At the heart of this site sits a phenylalanine, a broad aromatic surface with a glutamate right beside it in the chain. A binder here has to satisfy grease and negative charge at close quarters. The target is a hydrolase from Bacillales, and the sequence shown may be only one of its domains.

Target sequence: MGFDILLYGKDNTIVEFYELNQSLHNEIFNANKLWRSYQELRKMSEYYRTDEEYIGSSLINLIEDLKKYKMFISKNKQVEYQEFIDKISNPQIFKISVGSD

The binder is a nanobody, a single antibody domain that binds through three loops, CDR1 to CDR3. Residues are numbered sequentially along each chain.

Starting binder: EVQLQASGGGFVQPGGSLRLSCAASGYLSSVLTIGWFRQAPGKEREFVSAIFVENPDLTYYADSVKGRFTISRDNSKNTVYLQMNSLRAEDTATYYCAPQRRLRRLRNPRSYDYWGQGTQVTVSS

In silico complex, binder last:
């Protein structure tokens, strides 16, 4: 099972469903605690309890957080991590929501 | 409230095909996704496929059925279909469809609270 994200276009239409797998989530939010300095990124840290919405400036800032944080991602996760950035950076995407469990 | 009824199960030989139907009694406007799940005796209920009601091009499958099963929705009807091709003995199970009103965990049966009656699919030579 995954960390489920809905991607919305203009007019609140559902454009895509994206599953961030647990191994990538663990790679981002591991015990080194560097992610805590990233205001929008840190909001996604709870794999089972995250309930967040990113729109407008918060989505822009999340994308910037992810780009800055990429240097801390291990080599074997870099491609998958970049694919996540690319997915939510699509200009058709205006909002993302992360469901809670 | 919406109720979902699965139908179309039956007895089929390996390599055969069946088409299951999930008919809604009621309005689907509050439903985010419709998921198909299956349960063989002595096993846990497992994810098969899901479709987003307001964007039926968004479809998802368990790895074990990709390329063999196709989920679809008739735009003019309150019915979701599961076309099952190239059936195998391990596809034998009771098949259920269920609604999800908001995104939780698409593939987790625990995130689907309402379960109608299932339809039996038996694949045997």
């Amino acid at each position: 099972m995954g960390f489920d994200i809905l991607l919305y276009g203009k007019d609140n239409t559902i454009v895509e469903f994206y599953e961030l797998n647990q191994s990538l989530h663990n790679e981002i939010f591991n015990a080194n605690k560097l992610w805590r300095s990233y205001q929008e990124l840190r909001k996604m840290s709870e794999y089972y309890r995250t309930d967040e919405e990113y729109i407008g400036s918060s989505l822009i800032n999340l994308i910037e957080d992810l780009k800055k944080y990429k240097m801390f991602i291990s080599k074997n996760k870099q491609v998958e991590y970049q694919e996540f950035i690319d997915k939510i950076s699509n200009p058709q995407i205006f909002k993302i929501s992360v469901g809670s469990d | 409230e919406v109720q979902l009824q699965a139908s179309g199960g039956g007895f089929v030989q390996p390599g055969g095909s069946l088409r299951l139907s999930c008919a809604a009694s009621g309005y689907l406007s509050s439903v985010l996704t419709i998921g198909w799940f299956r349960q063989a005796p002595g096993k846990e209920r497992e994810f098969v496929s899901a479709i987003f009601v307001e964007n039926p091009d968004l479809t998802y499958y368990a790895d074990s059925v990709k390329g063999r099963f196709t989920i679809s929705r008739d735009n003019s009807k309150n019915t979701v279909y599961l076309q099952m091709n190239s059936l195998r003995a391990e596809d034998t199970a009771t098949y259920y469809c269920a609604p999800q009103r908001r995104l939780r965990r698409l593939r987790n049966p625990r995130s689907y609270d309402y379960w109608g009656q299932g339809t039996q699919v038996t694949v045997s030579s």

Every structure and every verdict on binding below was computed; nothing was measured.

In the starting model, the central residue was the target's Phe17. Binder residues Phe52 (CDR2), Tyr60 (framework), Leu103 and Leu106 (both CDR3) all packed against it. Nearby, the binder's Arg107 formed a salt bridge with the target's Glu19. Each mutant below carried two swaps and was compared with the best design so far.

## Mutant 1: positions 52 and 104

The swaps were phenylalanine 52 to leucine, in CDR2, and arginine 104 to asparagine, in CDR3. On this prediction, the pair would make binding much weaker, so the starting design stayed in front. Phe52 had packed on the target's Leu6 and Phe17, while Arg104 only grazed Asp4, Ser100 and Asp101. The model could not place the mutant reliably, so its new contacts cannot be read. Leucine's lack of an aromatic ring may have hurt beside Phe17, but the two swaps were not separated.

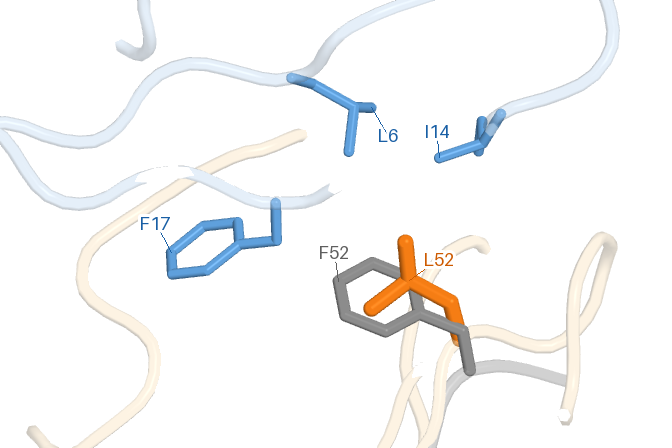
Phenylalanine 52 to leucine, with the old side chain in gray, the new one in orange and target residues Leu6, Ile14 and Phe17 in blue. Each close-up shows one of several predicted models, with close polar atoms joined by dashes; the discussion ignores those that don't recur across predictions.

## Mutant 2: positions 104 and 105

Both swaps were in CDR3: arginine 104 to glycine and arginine 105 to glycine. Carrying them, the complex was predicted to be far more stable than the best design so far, and this mutant took its place. The side chain of Arg105 had hydrogen-bonded to the backbone of the target's Gly2 and Tyr47. Those bonds went, but Gly105's own backbone now bonded to Asp4, and Leu103 gained packing on Ser97. Removing two bulky side chains probably let the loop sit closer, though the swaps were tested only together.

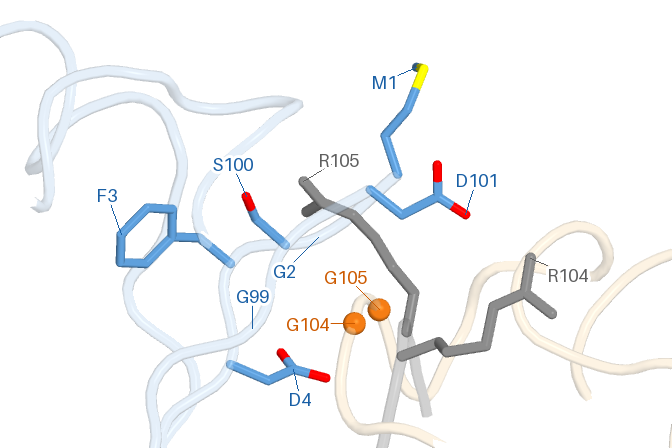
Arginines 104 and 105 to glycine, near target residues Met1, Gly2, Phe3, Asp4, Gly99, Ser100 and Asp101.

## Mutant 3: positions 54 and 58

Here CDR2 took two swaps, glutamate 54 to aspartate and leucine 58 to tyrosine. With both in place, the binder plausibly bound the target much worse, by prediction, and the double-glycine design was kept. Glu54 had brushed Ile14, and Leu58 had packed on Glu16. No dependable placement emerged for the mutant. The first swap kept its charge and the second added a ring, so the contacts do not explain the size of the loss.

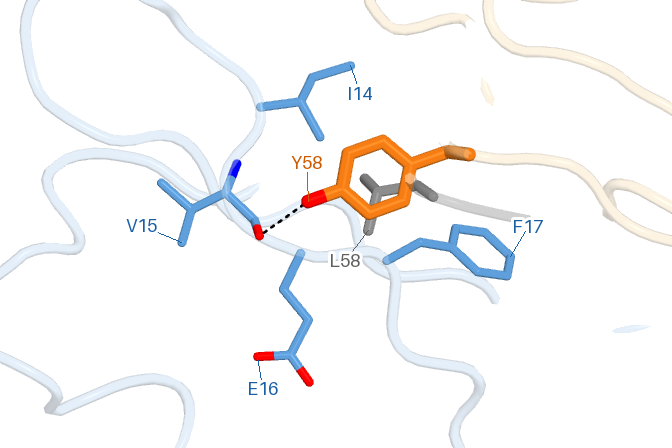
Leucine 58 to tyrosine, with target residues Ile14, Val15, Glu16 and Phe17.

## Mutant 4: positions 100 and 104

This CDR3 pair was glutamine 100 to alanine and glycine 104 to arginine. What was modeled appeared to impair binding severely, and the best design so far did not change. Position 100 had no steady target contact before or after. Arg104 formed a salt bridge with the target's Asp51, yet Leu103 lost its packing on Ile5, Leu6 and Ser97. The likely lesson is that a new charge pair did not repay the lost greasy contact.

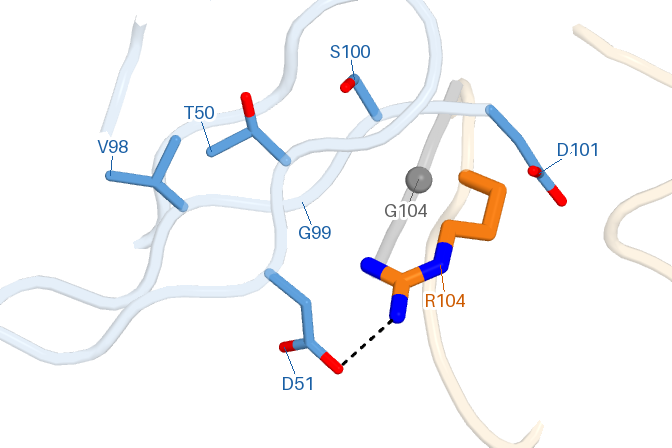
Glycine 104 to arginine, with target residues Thr50, Asp51, Val98, Gly99, Ser100 and Asp101.

## Mutant 5: positions 104 and 109

Glycine 104 to arginine was tried again, now with proline 109 to tyrosine, also in CDR3. The variant's predicted binding fell far below that of the best design so far, which was retained. Arg104 again paired with Asp51, and Leu103 lost Ser97, Val98 and Gly99. Position 109 made no steady contact in either form. Arginine's bulk may have pushed the neighboring leucine off its surface.

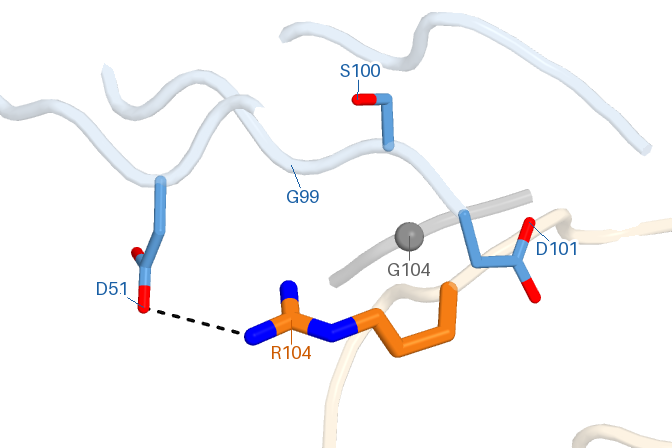
Glycine 104 to arginine, with target residues Asp51, Gly99, Ser100 and Asp101.

## Mutant 6: positions 102 and 106

The CDR3 swaps were arginine 102 to alanine and leucine 106 to threonine. On this prediction, they would make binding much weaker, and the best design so far stood. Arg102 had only skimmed Asp51, and Ala102 made no steady contact. Thr106 kept the backbone hydrogen bond to Asp4 and the packing on Phe17, and its side chain added another bond to Asp4. Threonine is less greasy than leucine, which may matter beside Phe17, but the contacts alone do not account for so large a drop.

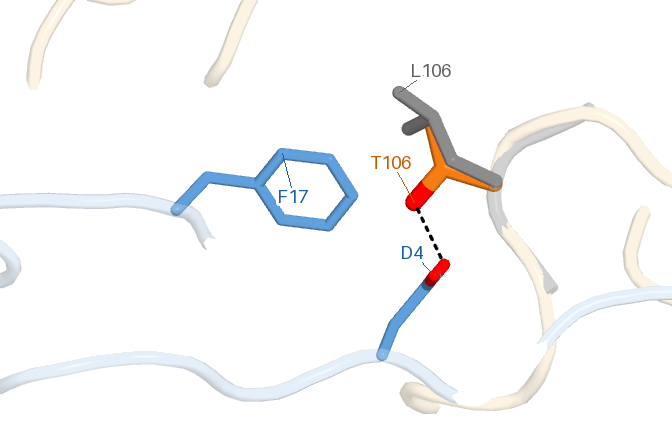
Leucine 106 to threonine, with target residues Asp4 and Phe17.

## Mutant 7: positions 58 and 107

This mutant combined leucine 58 to histidine in CDR2 with arginine 107 to alanine in CDR3. Carrying both, the complex was predicted to be far less stable than the best design so far, which was kept. Leu58 had packed on Glu16, and Arg107 had packed on Glu19 and formed a salt bridge with it. The mutant's own pose was too uncertain to interpret. Alanine has no charge to offer Glu19, a plausible part of the loss, though histidine 58 may share the blame.

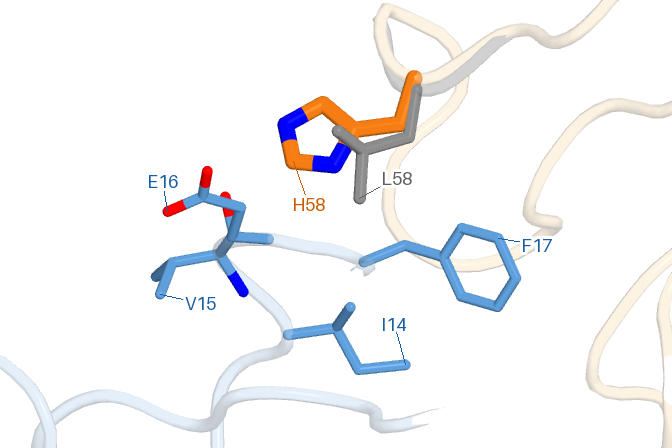
Leucine 58 to histidine, laid onto the earlier design's pose, with target residues Ile14, Val15, Glu16 and Phe17.

## Mutant 8: positions 104 and 110

Two more CDR3 swaps followed, glycine 104 to serine and arginine 110 to asparagine. With them in place, the binder plausibly bound the target much worse, by prediction, so nothing was carried forward. Ser104 still grazed Gly99, Ser100 and Asp101, but Leu103 lost its packing on Ser97, Val98 and Gly99. Position 110 had no steady contact before or after. Even serine's small side chain may have been too much at 104, although the partner swap clouds that reading.

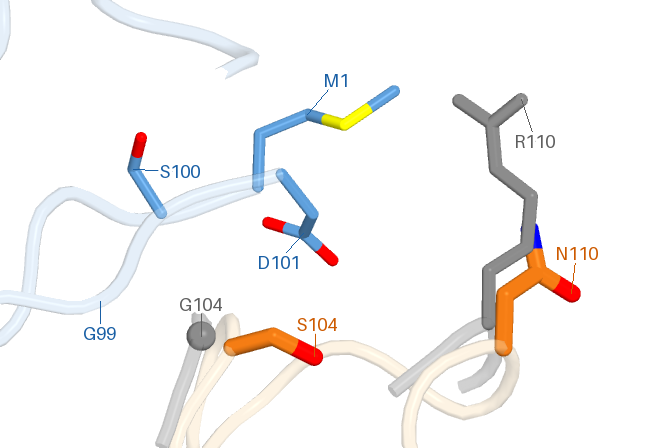
Glycine 104 to serine and arginine 110 to asparagine, with target residues Met1, Gly99, Ser100 and Asp101.

## Mutant 9: positions 56 and 58

In CDR2, proline 56 became aspartate and leucine 58 became tyrosine. What was modeled appeared to enhance binding plainly, and this mutant became the best design so far. Pro56 had made no steady contact; Asp56 packed on the target's Thr13, and its side chain hydrogen-bonded to the backbone of Ile14. Tyr58 packed on Ile14, Glu16 and Phe17, and its side chain bonded to Phe17's backbone. Some contacts were lost, including Leu32 on Leu6. An aromatic ring probably suits Phe17, but tyrosine 58 had failed beside aspartate 54, so the credit belongs to the pair.

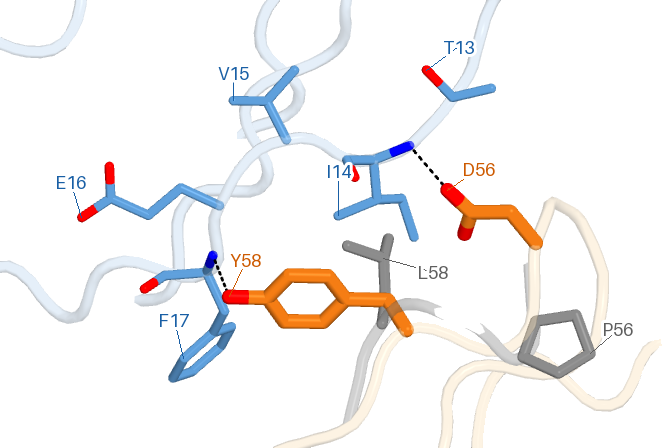
Proline 56 to aspartate and leucine 58 to tyrosine, the old binder laid onto the new pose, with target residues Thr13, Ile14, Val15, Glu16 and Phe17.

## Mutant 10: positions 56 and 104

The swaps were aspartate 56 to phenylalanine, in CDR2, and glycine 104 to aspartate, in CDR3. The variant's predicted binding fell far short of the best design so far, which held its place. Asp56 had bonded to Ile14's backbone, and Gly104 had lain lightly against Gly2, Asp4, Gly99, Ser100 and Asp101. The mutant could not be placed with confidence. A negative charge at 104 would probably be repelled by the target's Asp4 and Asp101, but either swap could have done harm.

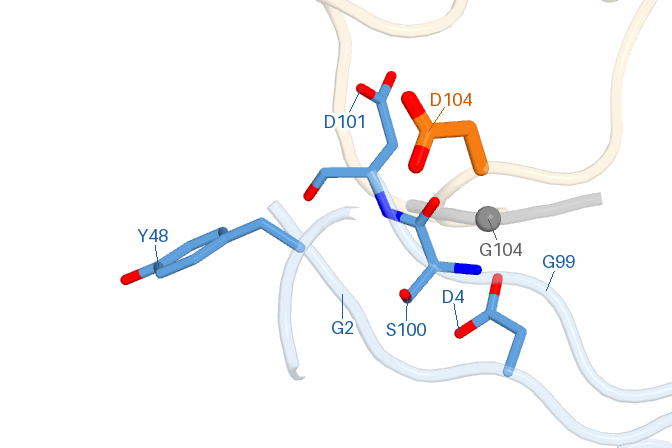
Glycine 104 to aspartate, laid onto the earlier design's pose, with target residues Gly2, Asp4, Tyr48, Gly99, Ser100 and Asp101.

## Mutant 11: positions 58 and 106

Tyrosine 58 to lysine in CDR2 was paired with leucine 106 to asparagine in CDR3. On this prediction, the pair would make binding much weaker, and the best design so far remained. Tyr58 and Leu106 had both packed on Phe17. The model gave no trustworthy position for their replacements. Both swaps put a more polar side chain where Phe17 had greasy or aromatic company, a likely but unseparated cause.

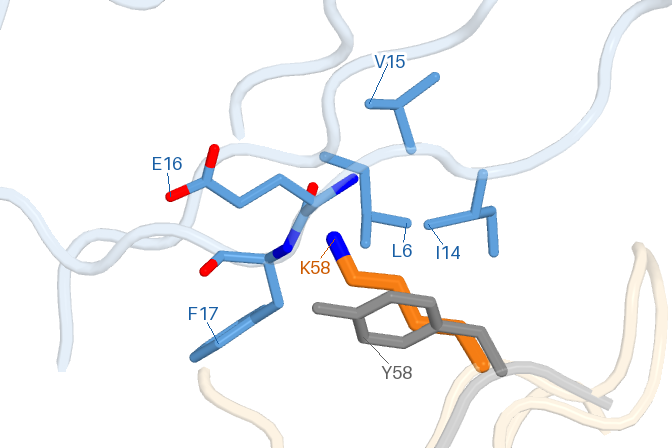
Tyrosine 58 to lysine, laid onto the earlier design's pose, with target residues Leu6, Ile14, Val15, Glu16 and Phe17.

## Mutant 12: positions 104 and 105

Both CDR3 glycines were replaced: glycine 104 to arginine and glycine 105 to lysine. Carrying them, the complex was predicted to be far less stable than the best design so far, which was kept. Salt bridges appeared from Arg104 to Asp101, Arg102 to Asp51 and Arg107 to Asp4. Against that, Gly105's backbone bonds to Gly2 and Asp4 vanished, and Leu103 lost Ser97 and Val98. Extra charge apparently did not make up for bulk in this tight stretch.

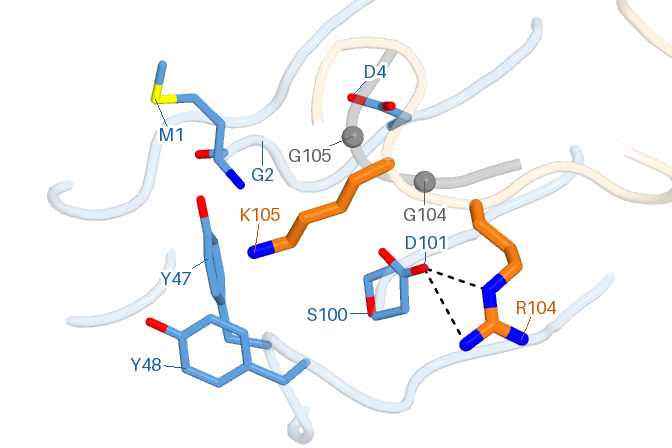
Glycine 104 to arginine and glycine 105 to lysine, with target residues Met1, Gly2, Asp4, Tyr47, Tyr48, Ser100 and Asp101.

## Mutant 13: positions 58 and 103

The swaps were tyrosine 58 to proline, in CDR2, and leucine 103 to phenylalanine, in CDR3. With both in place, the binder plausibly bound the target much worse, by prediction, and the best design so far was unchanged. Leu103 had packed on Asp4, Leu6, Ser97, Val98 and Gly99. The mutant's placement was unreliable. Phenylalanine may be too large for leucine's place, but proline also cost position 58 its aromatic ring.

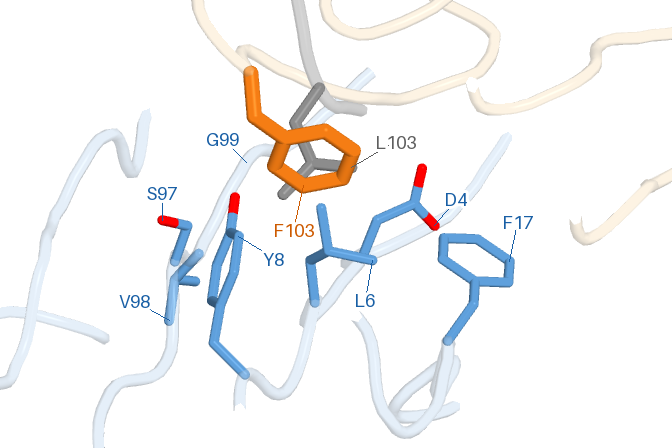
Leucine 103 to phenylalanine, with target residues Asp4, Leu6, Tyr8, Phe17, Ser97, Val98 and Gly99.

## Mutant 14: positions 52 and 58

CDR2 took phenylalanine 52 to tyrosine and tyrosine 58 to methionine. What was modeled appeared to impair binding severely, so neither swap was carried forward. Phe52 had packed on Leu6, Ile14 and Phe17, and Tyr58 on Ile14, Glu16 and Phe17. No settled pose was found. Methionine is greasy but not aromatic, which may have counted against it; the effect of tyrosine 52 cannot be separated.

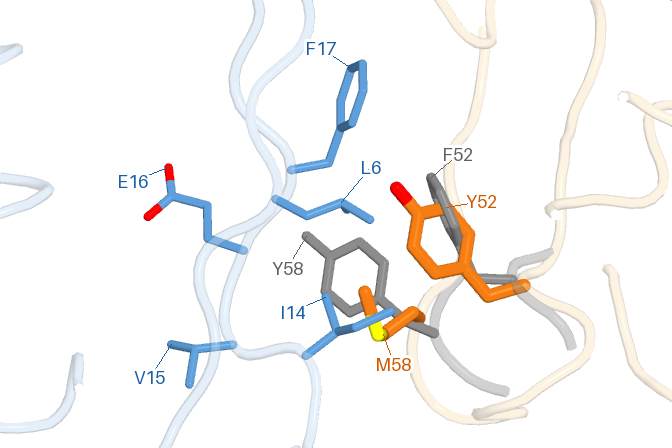
Phenylalanine 52 to tyrosine and tyrosine 58 to methionine, laid onto the earlier design's pose, with target residues Leu6, Ile14, Val15, Glu16 and Phe17.

## Mutant 15: positions 55 and 58

Again in CDR2, asparagine 55 became serine and tyrosine 58 became phenylalanine. The variant's predicted binding roughly paralleled that of the best design so far, which was kept. Ser55 still packed on Ile14 but lost the side-chain bond to Asn12's backbone. Phe58 lost the bond to Phe17's backbone yet packed on Ile14, Val15, Glu16 and Phe17. At 58, the ring probably matters more than the hydroxyl.

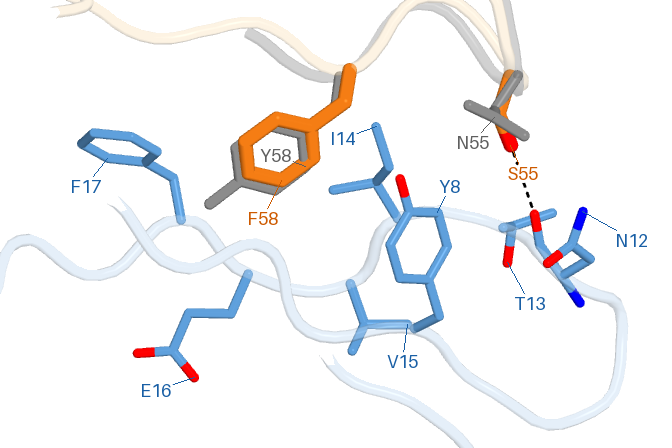
Asparagine 55 to serine and tyrosine 58 to phenylalanine, with target residues Tyr8, Asn12, Thr13, Ile14, Val15, Glu16 and Phe17.

## Mutant 16: positions 107 and 110

Two CDR3 arginines, 107 and 110, were each swapped to lysine. On this prediction, binding would be about the same, and the best design so far stayed as it was. Lys107 kept the salt bridge with Glu19, and Lys110, like the arginine before it, just grazed Asp101. Positive charge, which both residues carry, is the likely reason so little changed.

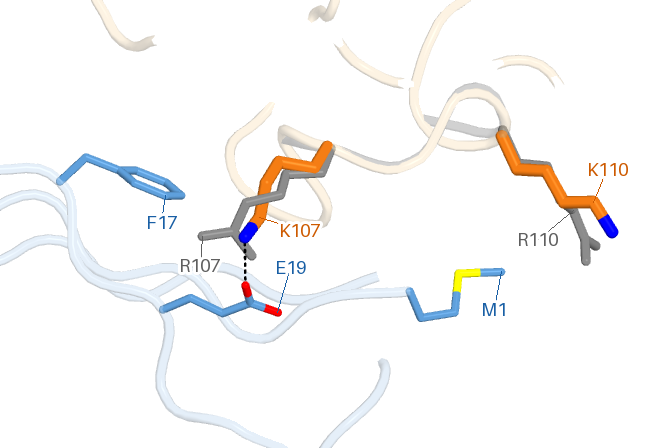
Arginines 107 and 110 to lysine, with target residues Met1, Phe17 and Glu19.

## Mutant 17: positions 56 and 58

The CDR2 swaps were aspartate 56 to asparagine and tyrosine 58 to serine. Carrying them, the complex was predicted to be far less stable than the best design so far, which was not replaced. Asn56 still packed on Thr13 but lost the bond to Ile14's backbone. Ser58 touched only Ile14. New side-chain bonds from Asn55 and Tyr60 did not rescue the mutant. Serine has no ring to set against Phe17, probably part of the cost.

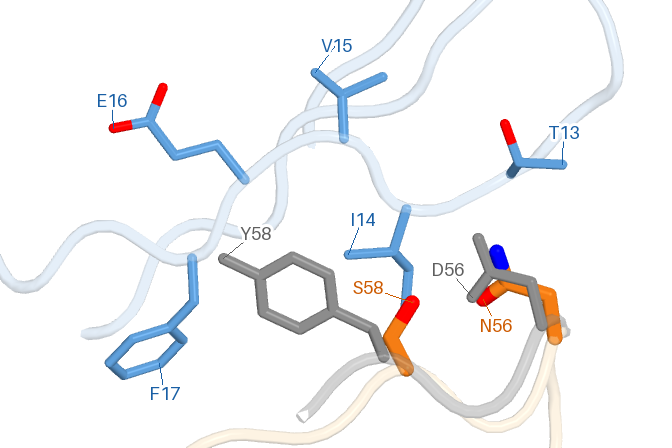
Aspartate 56 to asparagine and tyrosine 58 to serine, with target residues Thr13, Ile14, Val15, Glu16 and Phe17.

## The best design overall

The best design was mutant 9, carrying glycines 104 and 105, aspartate 56 and tyrosine 58. It was predicted to bind far better than the starting design, with moderate confidence in the modeled interface.

Final binder: EVQLQASGGGFVQPGGSLRLSCAASGYLSSVLTIGWFRQAPGKEREFVSAIFVENDDYTYYADSVKGRFTISRDNSKNTVYLQMNSLRAEDTATYYCAPQRRLGGLRNPRSYDYWGQGTQVTVSS

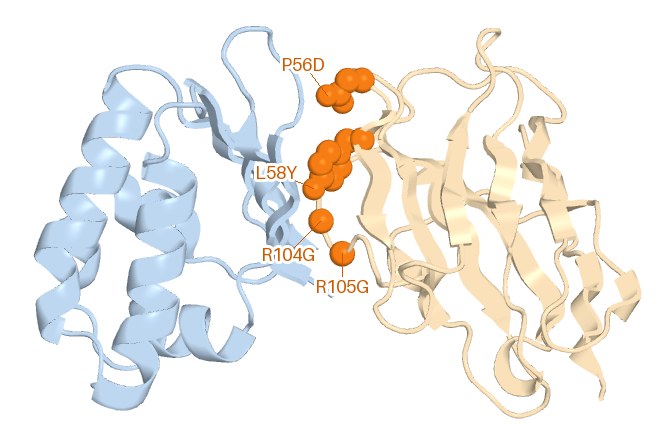
The whole final complex, with the target in pale blue, the binder in pale orange and the side chains that differ from the start as orange spheres.

## What this target wants from a binder

The predictions favored a greasy, partly aromatic surface around the target's Phe17. On the binder, that meant phenylalanine at 52, an aromatic residue at 58, and leucine at 103 and 106. At 58, phenylalanine did about as well as tyrosine, while lysine, proline, methionine and serine all appeared in losing pairs. Aspartate at 56 went with the gain at 58, and both replacements tried there lost, though never alone.

Glycine was favored at 104 and 105. At 104, arginine, serine and aspartate each lost in company, even when arginine gained a salt bridge. At 107, a positive charge facing Glu19 was favored: lysine served as well as arginine, while alanine was in a losing pair.

The predictions advise against bulk or added charge at 104 and 105, and against polar replacements beside Phe17. Since every mutant carried two swaps, these remain leanings about single positions, and good candidates for testing one at a time.